The target was tRNA pseudouridine synthase B, a bacterial enzyme that converts a uridine in tRNA to pseudouridine. The site was a surface made mostly of strands and loops, and the binder was an 82-residue minibinder with an N-terminal loop and two helices. All structures and effects described here were computed, not measured by experiment.

Target sequence: MGRTSRNSSGRYGRKLEGFLVVDKPKGWTSHDVVAWVRGKLNVGKVGHTGTLDPSATGVLVLALGQATKFIPFLDESEKEYIVTLHLGMATDTDDAEGRVVGTCEVPDGLTRKNFKEVCLKFEGDILQRPPAFSAVHHKGRRSYELARMGEVPDLPPRRVRIHRIEVLDFHPPSVGLKVICSKGTYIRALVRDIGETLGCGAHVEALVRTRSGPFRHEGAIPLDDVPRLASEGTLPLVPVGEALGLPEVELPYEEARSFLHGGEVPGPQEGRVAVYSQEGEFLGVGEGREGRIRPLRVISL

Starting binder: RRRRFRFVDDGDQDRVLRRFFRERLRSARLHLRDFLERFRRRDDDDDDDDDDDEELRDLLIYFKQRVRSLAHHLRQLLRQRR

Folding the sequences together gives this model.
């Protein structure tokens, strides 16, 4: 019901609600993209589901309209990157945007096989020191603020999980990797640490996020195309219920009304469920327990 | 030990960055050569479609990323140094 009553244009358009996968351009912050899309589409609420470094490109997931209420229920715990690392050269930012601090010849006898063996040491649960130029808070300031002031922050290590590192291409000093990891992992730090373990240093030459949870690069829209596709009515929004990937429950009219007003409803499901009306409209997320489904988050009427 | 880390000061940034760009370009050409060779070999073994398609997609993304990064850095280098 409320989908068509609160559109972005007010006349003939449908509401722009759902998740939009964009290809973030290099040099933009994730917040820059959010602000730009909000302005171009004149949508009251836009957010993103997971920050991507300004120097990186690739998958950035935007939430439009009421979808912002459901960000916490997305399963984006797993990220996938394709990274180009450059061996034998260290930079102050741990990527190609920084100043070169030093160089070192790549070890004689480095092969794809023994390089992979080093990478395997980083798979699993590891401690990772964040890059000096990062958004991590330290001593009351963000780390990049301290680094720009000429201080070298002593950042504590953080736990991350590297699920898998695949070597895509091995042409030293450039090496291509596919990395699957937990959210919060700094690929710049991983590359730096691989380089330190090899004894020659390394930095990120290029970085693209190819997946964030269920959202893949193949579905990502070039940012510049977003306004045109929206005006044509072809913007590929992912409906909230579909994006959640939760077991689905349909409710009859009276139970759907109760659910929308915060009432528990009967149901045999256990755990989180995506709740729909009999007409197929997404109503929200519920928690099933002991024969009852309790609303966790619902759409606004 | 056998490798010595060479500190790079402000006066050497341009020289190192130009070498750095050339190394990236050479590496990208080698990647393209290996990609095309891999594609040529597939003519005999087309029945492993799903795994090969995903790998080729990843390699294509990697190559596109390399080209875009090289173009970006070239523009920055020319604008800042020339």
């Amino acid at each position: 019901m409320g989908r068509t009553s609160r559109n972005s244009s007010g006349r003939y358009g449908r509401k722009l609600e759902g998740f939009l996968v964009v290809d973030k351009p290099k040099g933009w912050t994730s917040h820059d993209v959010v602000a730009w899309v909000r302005g171009k589409l004149n949508v009251g609420k836009v957010g993103h589901t997971g920050t991507l470094d300004p120097s990186a490109t690739g998958v950035l997931v935007l939430a439009l309209g009421q979808a912002t209420k459901f960000i916490p229920f997305l399963d984006e715990s797993e990220k996938e990157y394709i990274v180009t690392l450059h061996l034998g050269m260290a930079t102050d930012t741990d990527d190609a945007e920084g100043r070169v601090v030093g160089t070192c010849e790549v070890p004689d006898g480095l092969t794809r096989k023994n390089f992979k063996e080093v990478c395997l040491k980083f798979e699993g649960d590891i401690l990772q020191r964040p890059p000096a130029f990062s958004a991590v808070h330290h001593k009351g300031r963000r780390s990049y603020e301290l680094a720009r002031m000429g201080e070298v922050p002593d950042l504590p290590p953080r736990r991350v999980r590297i699920h898998r590192i695949e070597v895509l291409d091995f042409h030293p000093p450039s090496v291509g990797l596919k990395v699957i990891c937990s959210k919060g992992t700094y690929i710049r730090a991983l590359v730096r640490d691989i380089g330190e373990t090899l004894g020659c240093g390394a930095h990120v030459e290029a970085l693209v996020r190819t997946r964030s949870g269920p959202f893949r690069h193949e579905g990502a829209i070039p940012l510049d195309d977003v306004p045109r596709l929206a005006s044509e009515g072809t913007l590929p929004l992912v409906p909230v219920g579909e994006a959640l990937g939760l077991p689905e429950v349909e409710l009859p009219y009276e139970e759907a009304r109760s659910f929308l007003h915060g009432g528990e409803v009967p149901g045999p499901q256990e755990g989180r469920v995506a709740v729909y009306s009999q007409e197929g409209e997404f109503l929200g997320v519920g928690e099933g327990r002991e024969g009852r489904i309790r609303p966790l988050r619902v759409i606004s009427l | 030990r056998r490798r010595r880390f060479r500190f790079v000061d402000d006066g050497d940034q341009d020289r190192v960055l130009r070498r750095f760009f050339r190394e990236r370009l050479r590496s990208a050409r080698l990647h393209l050569r290996d990609f095309l060779e891999r594609f040529r070999r597939r003519d005999d073994d087309d029945d492993d479609d799903d795994d090969d398609d995903e790998e080729l997609r990843d390699l294509l993304i990697y190559f596109k990323q390399r080209v875009r990064s090289l173009a970006h850095h070239l523009r920055q280098l020319l604008r800042q140094r020339r």

At the start, the binder's N-terminal loop ran beside target residues Val100 to Cys104. Its first helix passed over the target's Met89, His86 and His171, and its second crossed the strands bearing Ile82, Thr84 and Lys178. Each design was made from, and compared with, the best one so far, called the parent.

The first design changed arginine 26 to methionine, in the first helix, and was expected to make no real difference. Neither side chain kept a steady contact with the target, so the lost charge had apparently contributed little. The parent was kept.

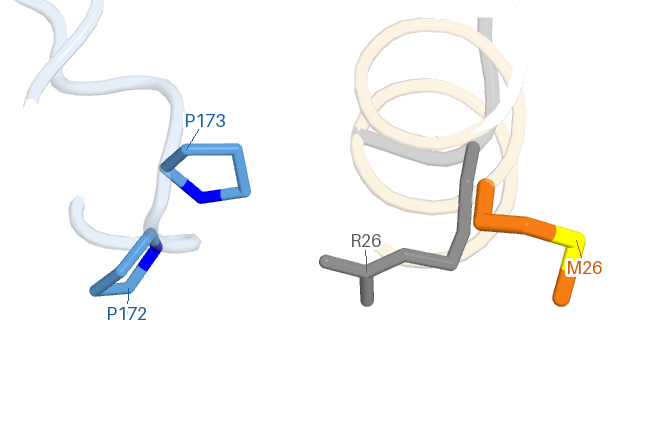
Arginine 26 to methionine near target Pro172 and Pro173, with the old side chain in gray, the new one in orange and target residues in blue. The close-ups each come from a single predicted structure, whose polar contacts are dashed; only those that persist from model to model count as bonds in the text.

Valine 8 to serine, in the N-terminal loop, was expected to hurt badly. The valine had rested against target Val100, Val101 and Gly102 while its backbone hydrogen-bonded to that of Val101. Serine kept only a hydrogen bond to the Val100 backbone, and binder His72 also left target Lys26. A small polar group probably could not hold the loop against this greasy patch, and the mutation was dropped.

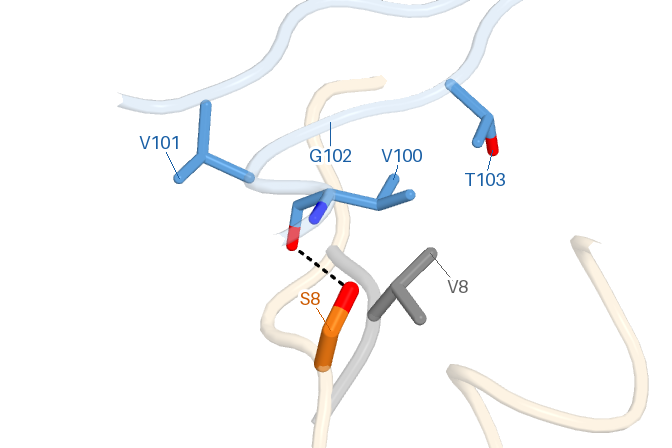
Valine 8 to serine beside target Val100, Val101, Gly102 and Thr103.

With leucine 30 to methionine, predicted binding stayed about level. Both of these nonpolar side chains lay against target His171 from the first helix, so the more flexible methionine seemed to offer nothing new. Leucine stayed.

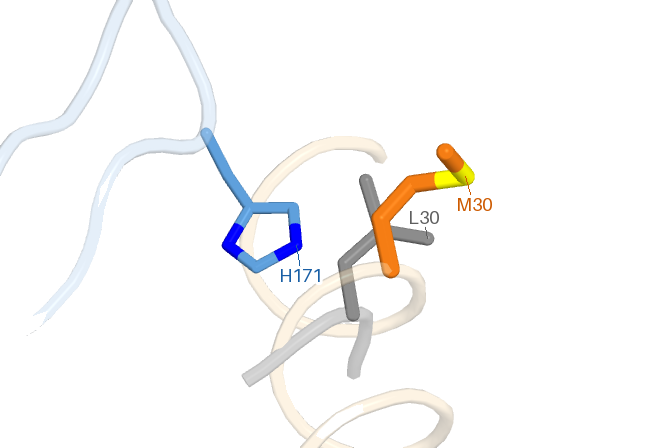
Leucine 30 to methionine next to target His171.

Arginine 24 to leucine was expected to do great harm. From the first helix, the arginine had leaned on target His86 and formed a salt bridge with Glu205. The leucine design could not be placed on the target with confidence, so its contacts were unknown. One plausible cause was a purely nonpolar group facing a carboxylate that it could not hydrogen-bond to. The design was set aside.

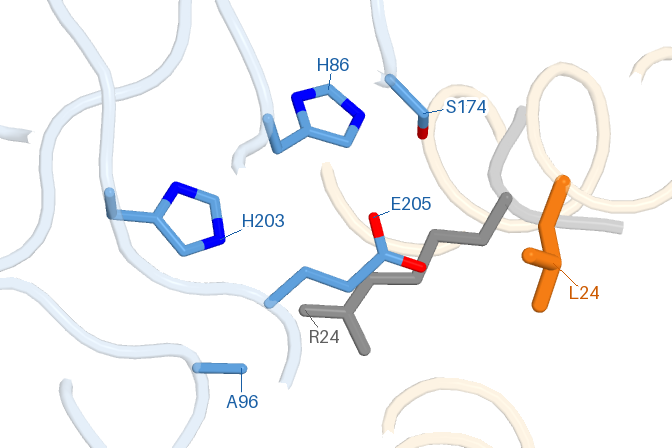
Arginine 24 to leucine, laid onto the parent's pose, near target His86, His203 and Glu205.

No appreciable effect was expected from arginine 6 to glutamine. This loop residue held target Thr103 through a hydrogen bond between the two backbones, which glutamine made equally well. The parent did not change.

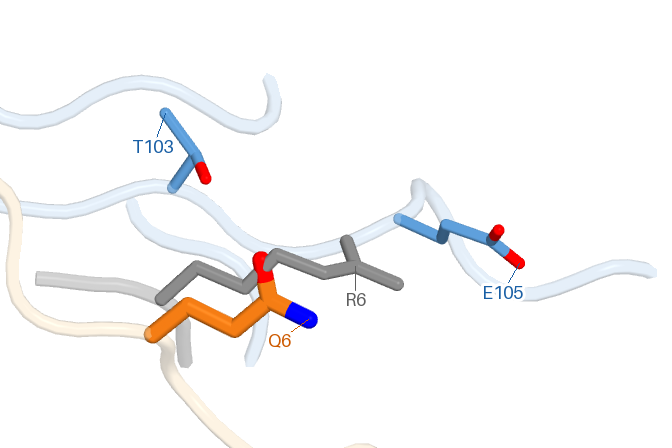
Arginine 6 to glutamine near target Thr103 and Glu105.

Glutamate 23 to phenylalanine was expected to hurt severely, and was rejected. The glutamate, in the first helix, had touched target Pro173, whereas the mutant had no reliable pose. The ring may have been too bulky or too nonpolar for this spot, but the modest original contact did not explain so large a loss.

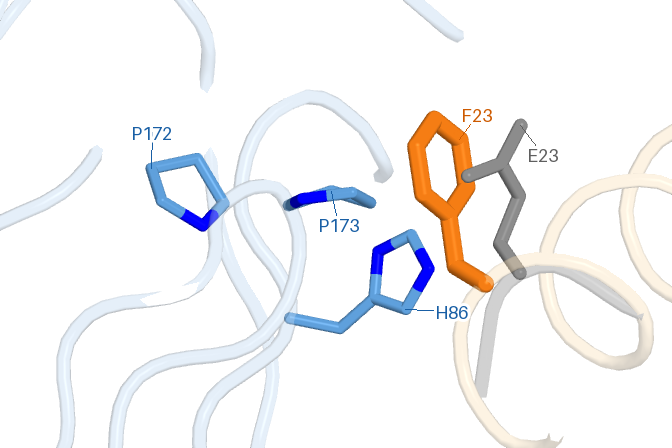
Glutamate 23 to phenylalanine, laid onto the parent's pose, near target His86, Pro172 and Pro173.

For valine 8 to phenylalanine, the expectation was a heavy loss of binding. The ring only grazed target Val100 and Thr103, and the backbone bond to Val101 disappeared. A new bond from binder Tyr62 to the target's Gly176 backbone did not make up for it. Since serine had also lost the Val101 bond, the position seemed to need a side chain both nonpolar and compact to keep the two backbones together. Valine was retained.

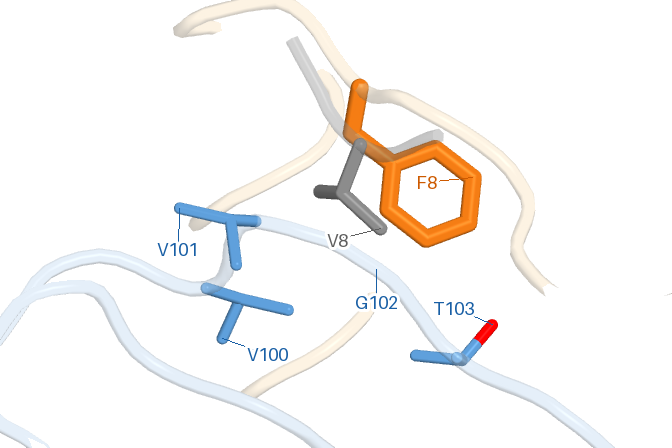
Valine 8 to phenylalanine beside target Val100, Val101, Gly102 and Thr103.

Phenylalanine 5 to aspartate, also in the loop, was expected to hurt. The ring had covered target Ala90, Gly102, Thr103 and Cys104, while the short, charged aspartate scarcely reached Thr103. The second helix gained some contact, including binder Ile61 with target Val208, but the loss of nonpolar cover probably outweighed it. This mutation was not kept.

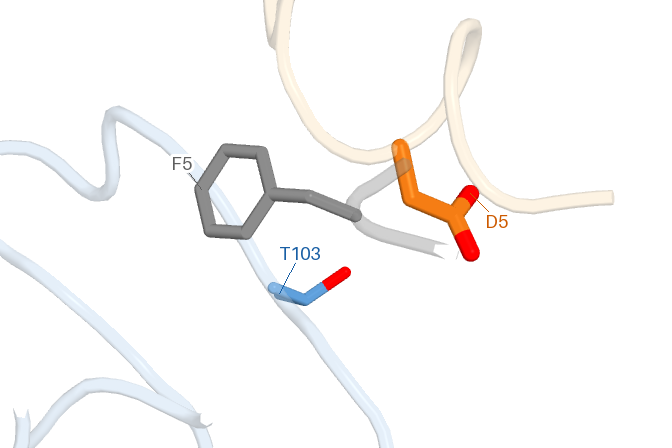
Phenylalanine 5 to aspartate near target Thr103, with the old binder laid onto the new pose.

Histidine 72 to arginine, in the second helix, was expected to help, and the design became the parent. Both residues lay against target Lys26, and arginine brought a like charge close to it, so the local contacts did not explain the gain. Further along the helix, binder Ile61 met target Val208, Gln65 met target Ile82, and Tyr62 exchanged its hydrogen bond to target Asp169 for one to the Gly176 backbone, while binder Arg66 left target Thr84. The helix may have settled better, though some of these shifts had also appeared in poorer designs.

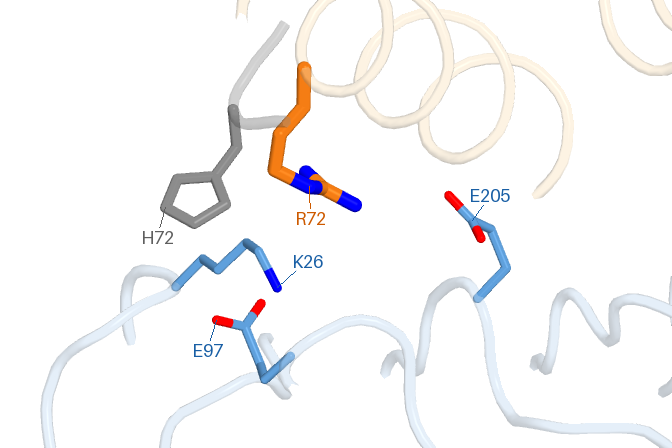
Histidine 72 to arginine among target Lys26, Glu97 and Glu205.

On this parent, aspartate 58 to tyrosine was expected to hurt. The aspartate, in the second helix, had formed a salt bridge with target Lys178 despite sitting near the like charge of Glu80. Tyrosine hydrogen-bonded to Glu80 and still touched Ile82 and Lys178, but could not pair charges with the lysine. Binder Glu54 lost its own bridge to Lys178 as well. Those charge pairs seemed worth more than the relief of repulsion, and aspartate stayed.

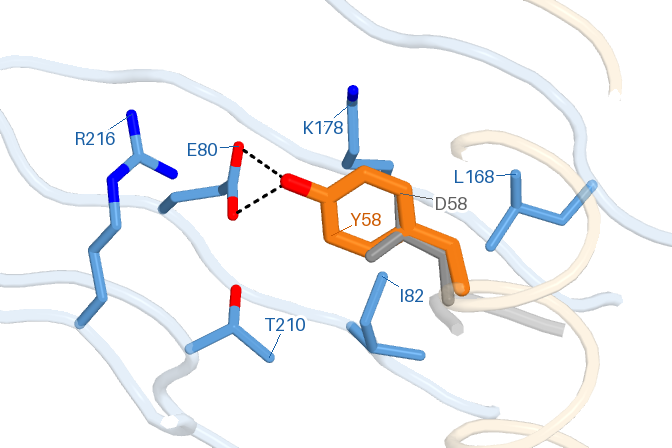
Aspartate 58 to tyrosine near target Glu80, Ile82 and Lys178.

Phenylalanine 5 to tryptophan was expected neither to help nor to hurt. In this parent the phenylalanine touched target Gly102 and Thr103, and the larger ring extended to Ala90 and Cys104. Either aromatic apparently covered the patch well enough, so the parent stood.

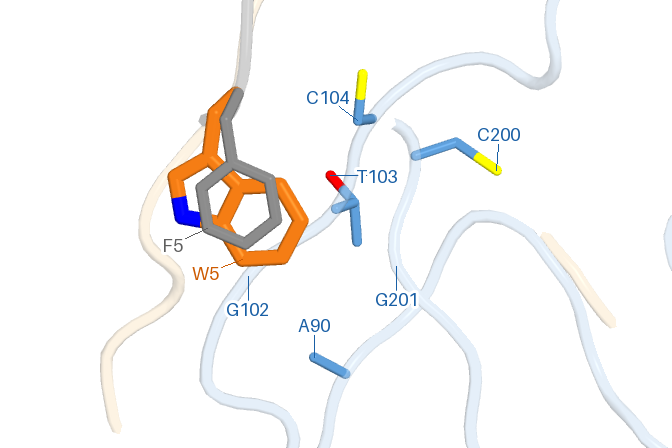
Phenylalanine 5 to tryptophan over target Ala90, Gly102, Thr103 and Cys104.

Shortening isoleucine 61 to valine left the prediction essentially unchanged. Both branched side chains reached from the second helix to target Ile82 and Val208, suggesting that the extra carbon was dispensable. The mutation was not carried forward.

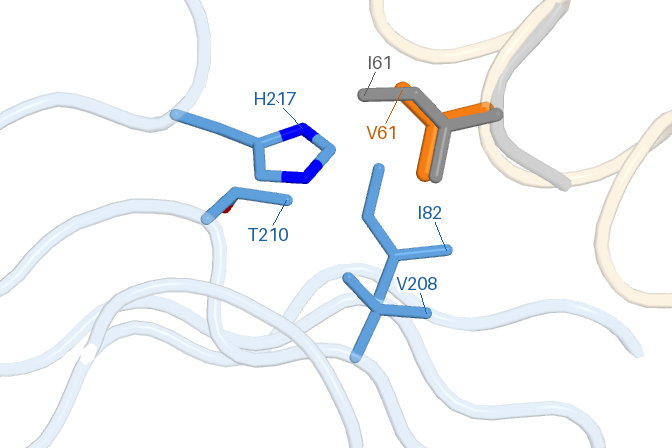
Isoleucine 61 to valine near target Ile82, Val208 and Thr210.

Arginine 24 to serine was expected to be about neutral. Serine replaced the salt bridge to target Glu205 with a hydrogen bond, and its neighbours adjusted: binder Glu23 bonded to target His86, and binder Phe20 gained contact with Glu205 while leaving Thr103. Set beside the leucine result, this suggested that a polar partner for Glu205 mattered more than length or positive charge. Arginine remained in the parent.

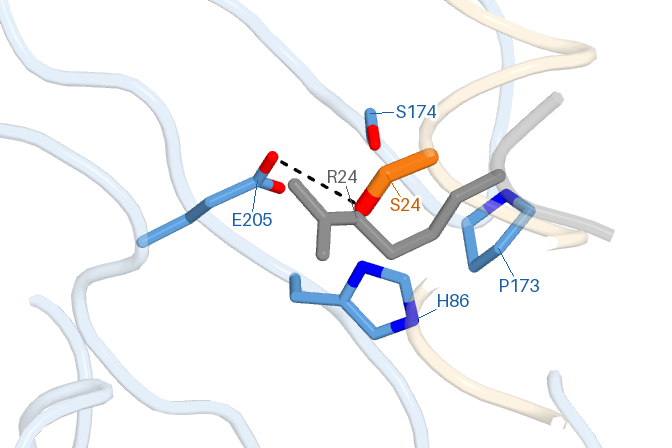
Arginine 24 to serine near target His86 and Glu205.

Phenylalanine 5 to asparagine was expected to hurt greatly and was discarded. Asparagine only brushed target Gly102 and Thr103, where the ring had rested, along with Cys104 and Cys200. Binder Val8 also lost its contact and backbone bond with target Val101. Both small polar replacements had now fared poorly while tryptophan was tolerated, which suggested that a broad ring here helped anchor the loop.

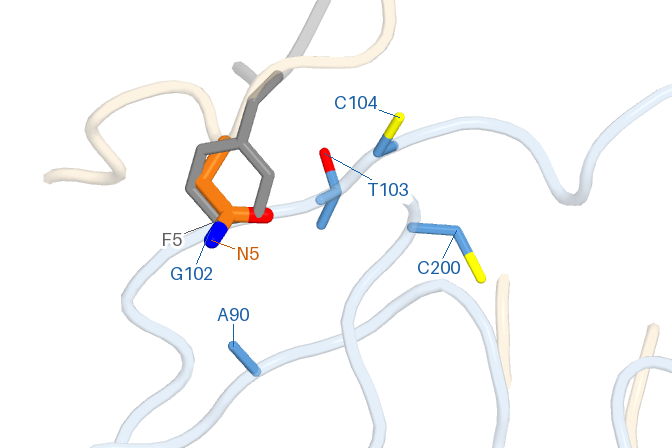
Phenylalanine 5 to asparagine near target Gly102, Thr103, Cys104 and Cys200.

Phenylalanine 20 to alanine, in the first helix, was expected to help, and this design became the parent. The ring had touched target His86, Met89 and Thr103, whereas alanine touched only Met89. Binder Val16 now reached Met89 too, and binder Arg24 gained hydrogen bonds to target His86 and His203, although Asp34, Ile61 and Gln65 of the binder each lost some contact. Removing the ring probably made room for its neighbours to fit more closely.

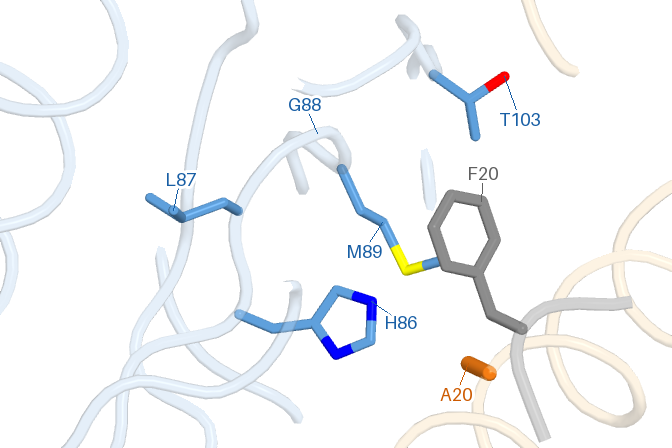
Phenylalanine 20 to alanine near target His86, Met89 and Thr103.

Arginine 6 to glutamine, tried on the new parent, was again expected to have little effect. The backbone bond to target Thr103 persisted, consistent with a position that worked through its main chain. Arginine was kept.

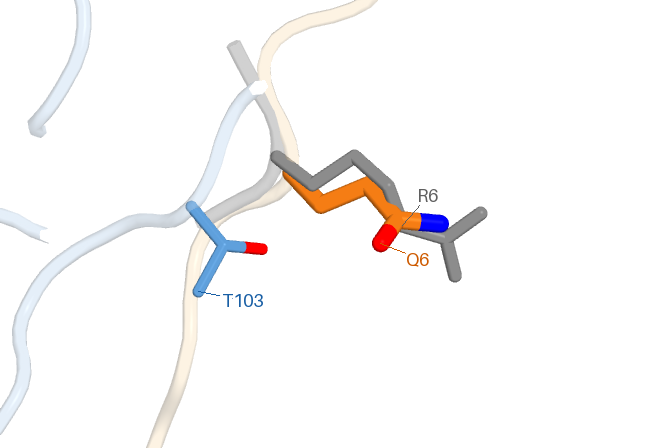
Arginine 6 to glutamine beside target Thr103.

Changing arginine 66 to glutamine, in the second helix, brought no expected gain or loss. The arginine had lain against target Thr84, hydrogen-bonded to Ser174 and formed a salt bridge with Glu205. Glutamine bonded to Thr84 instead, while binder Arg72 and His73 took up a salt bridge and a hydrogen bond with Glu205. That handover may have offset the loss. The mutation was not adopted.

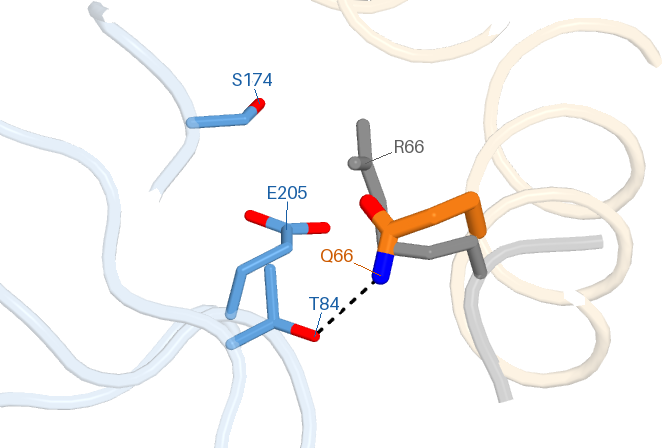
Arginine 66 to glutamine near target Thr84, Ser174 and Glu205.

The best design therefore carried histidine 72 to arginine and phenylalanine 20 to alanine. It was expected to bind far better than the starting design, and its interface was predicted with confidence. In this model, binder Arg72 also formed a salt bridge with target Glu97, a possible reason for its benefit.

Final binder: RRRRFRFVDDGDQDRVLRRAFRERLRSARLHLRDFLERFRRRDDDDDDDDDDDEELRDLLIYFKQRVRSLARHLRQLLRQRR

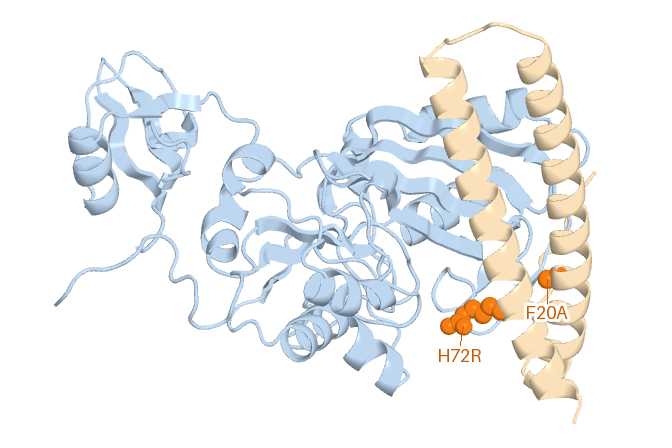
The whole final complex, with the target in pale blue, the binder in pale orange and the side chains that differ from the start as orange spheres.

Overall, the predictions favored a binder loop held closely along target Val100 to Thr103, with an aromatic ring at binder position 5, a compact valine at 8, and backbone hydrogen bonds from 6 and 8. In the first helix they favored small alanine at 20 against target Met89 and a polar residue at 24 facing Glu205. In the second they favored aspartate at 58 paired with target Lys178, isoleucine or valine at 61 over Ile82, and arginine over histidine at 72. Binder positions 6, 26, 30 and 66 tolerated the replacements tried. The changes to avoid, by these predictions, were small polar residues at 5 or 8, phenylalanine at 8 or 23, leucine at 24, and tyrosine in place of the acid at 58.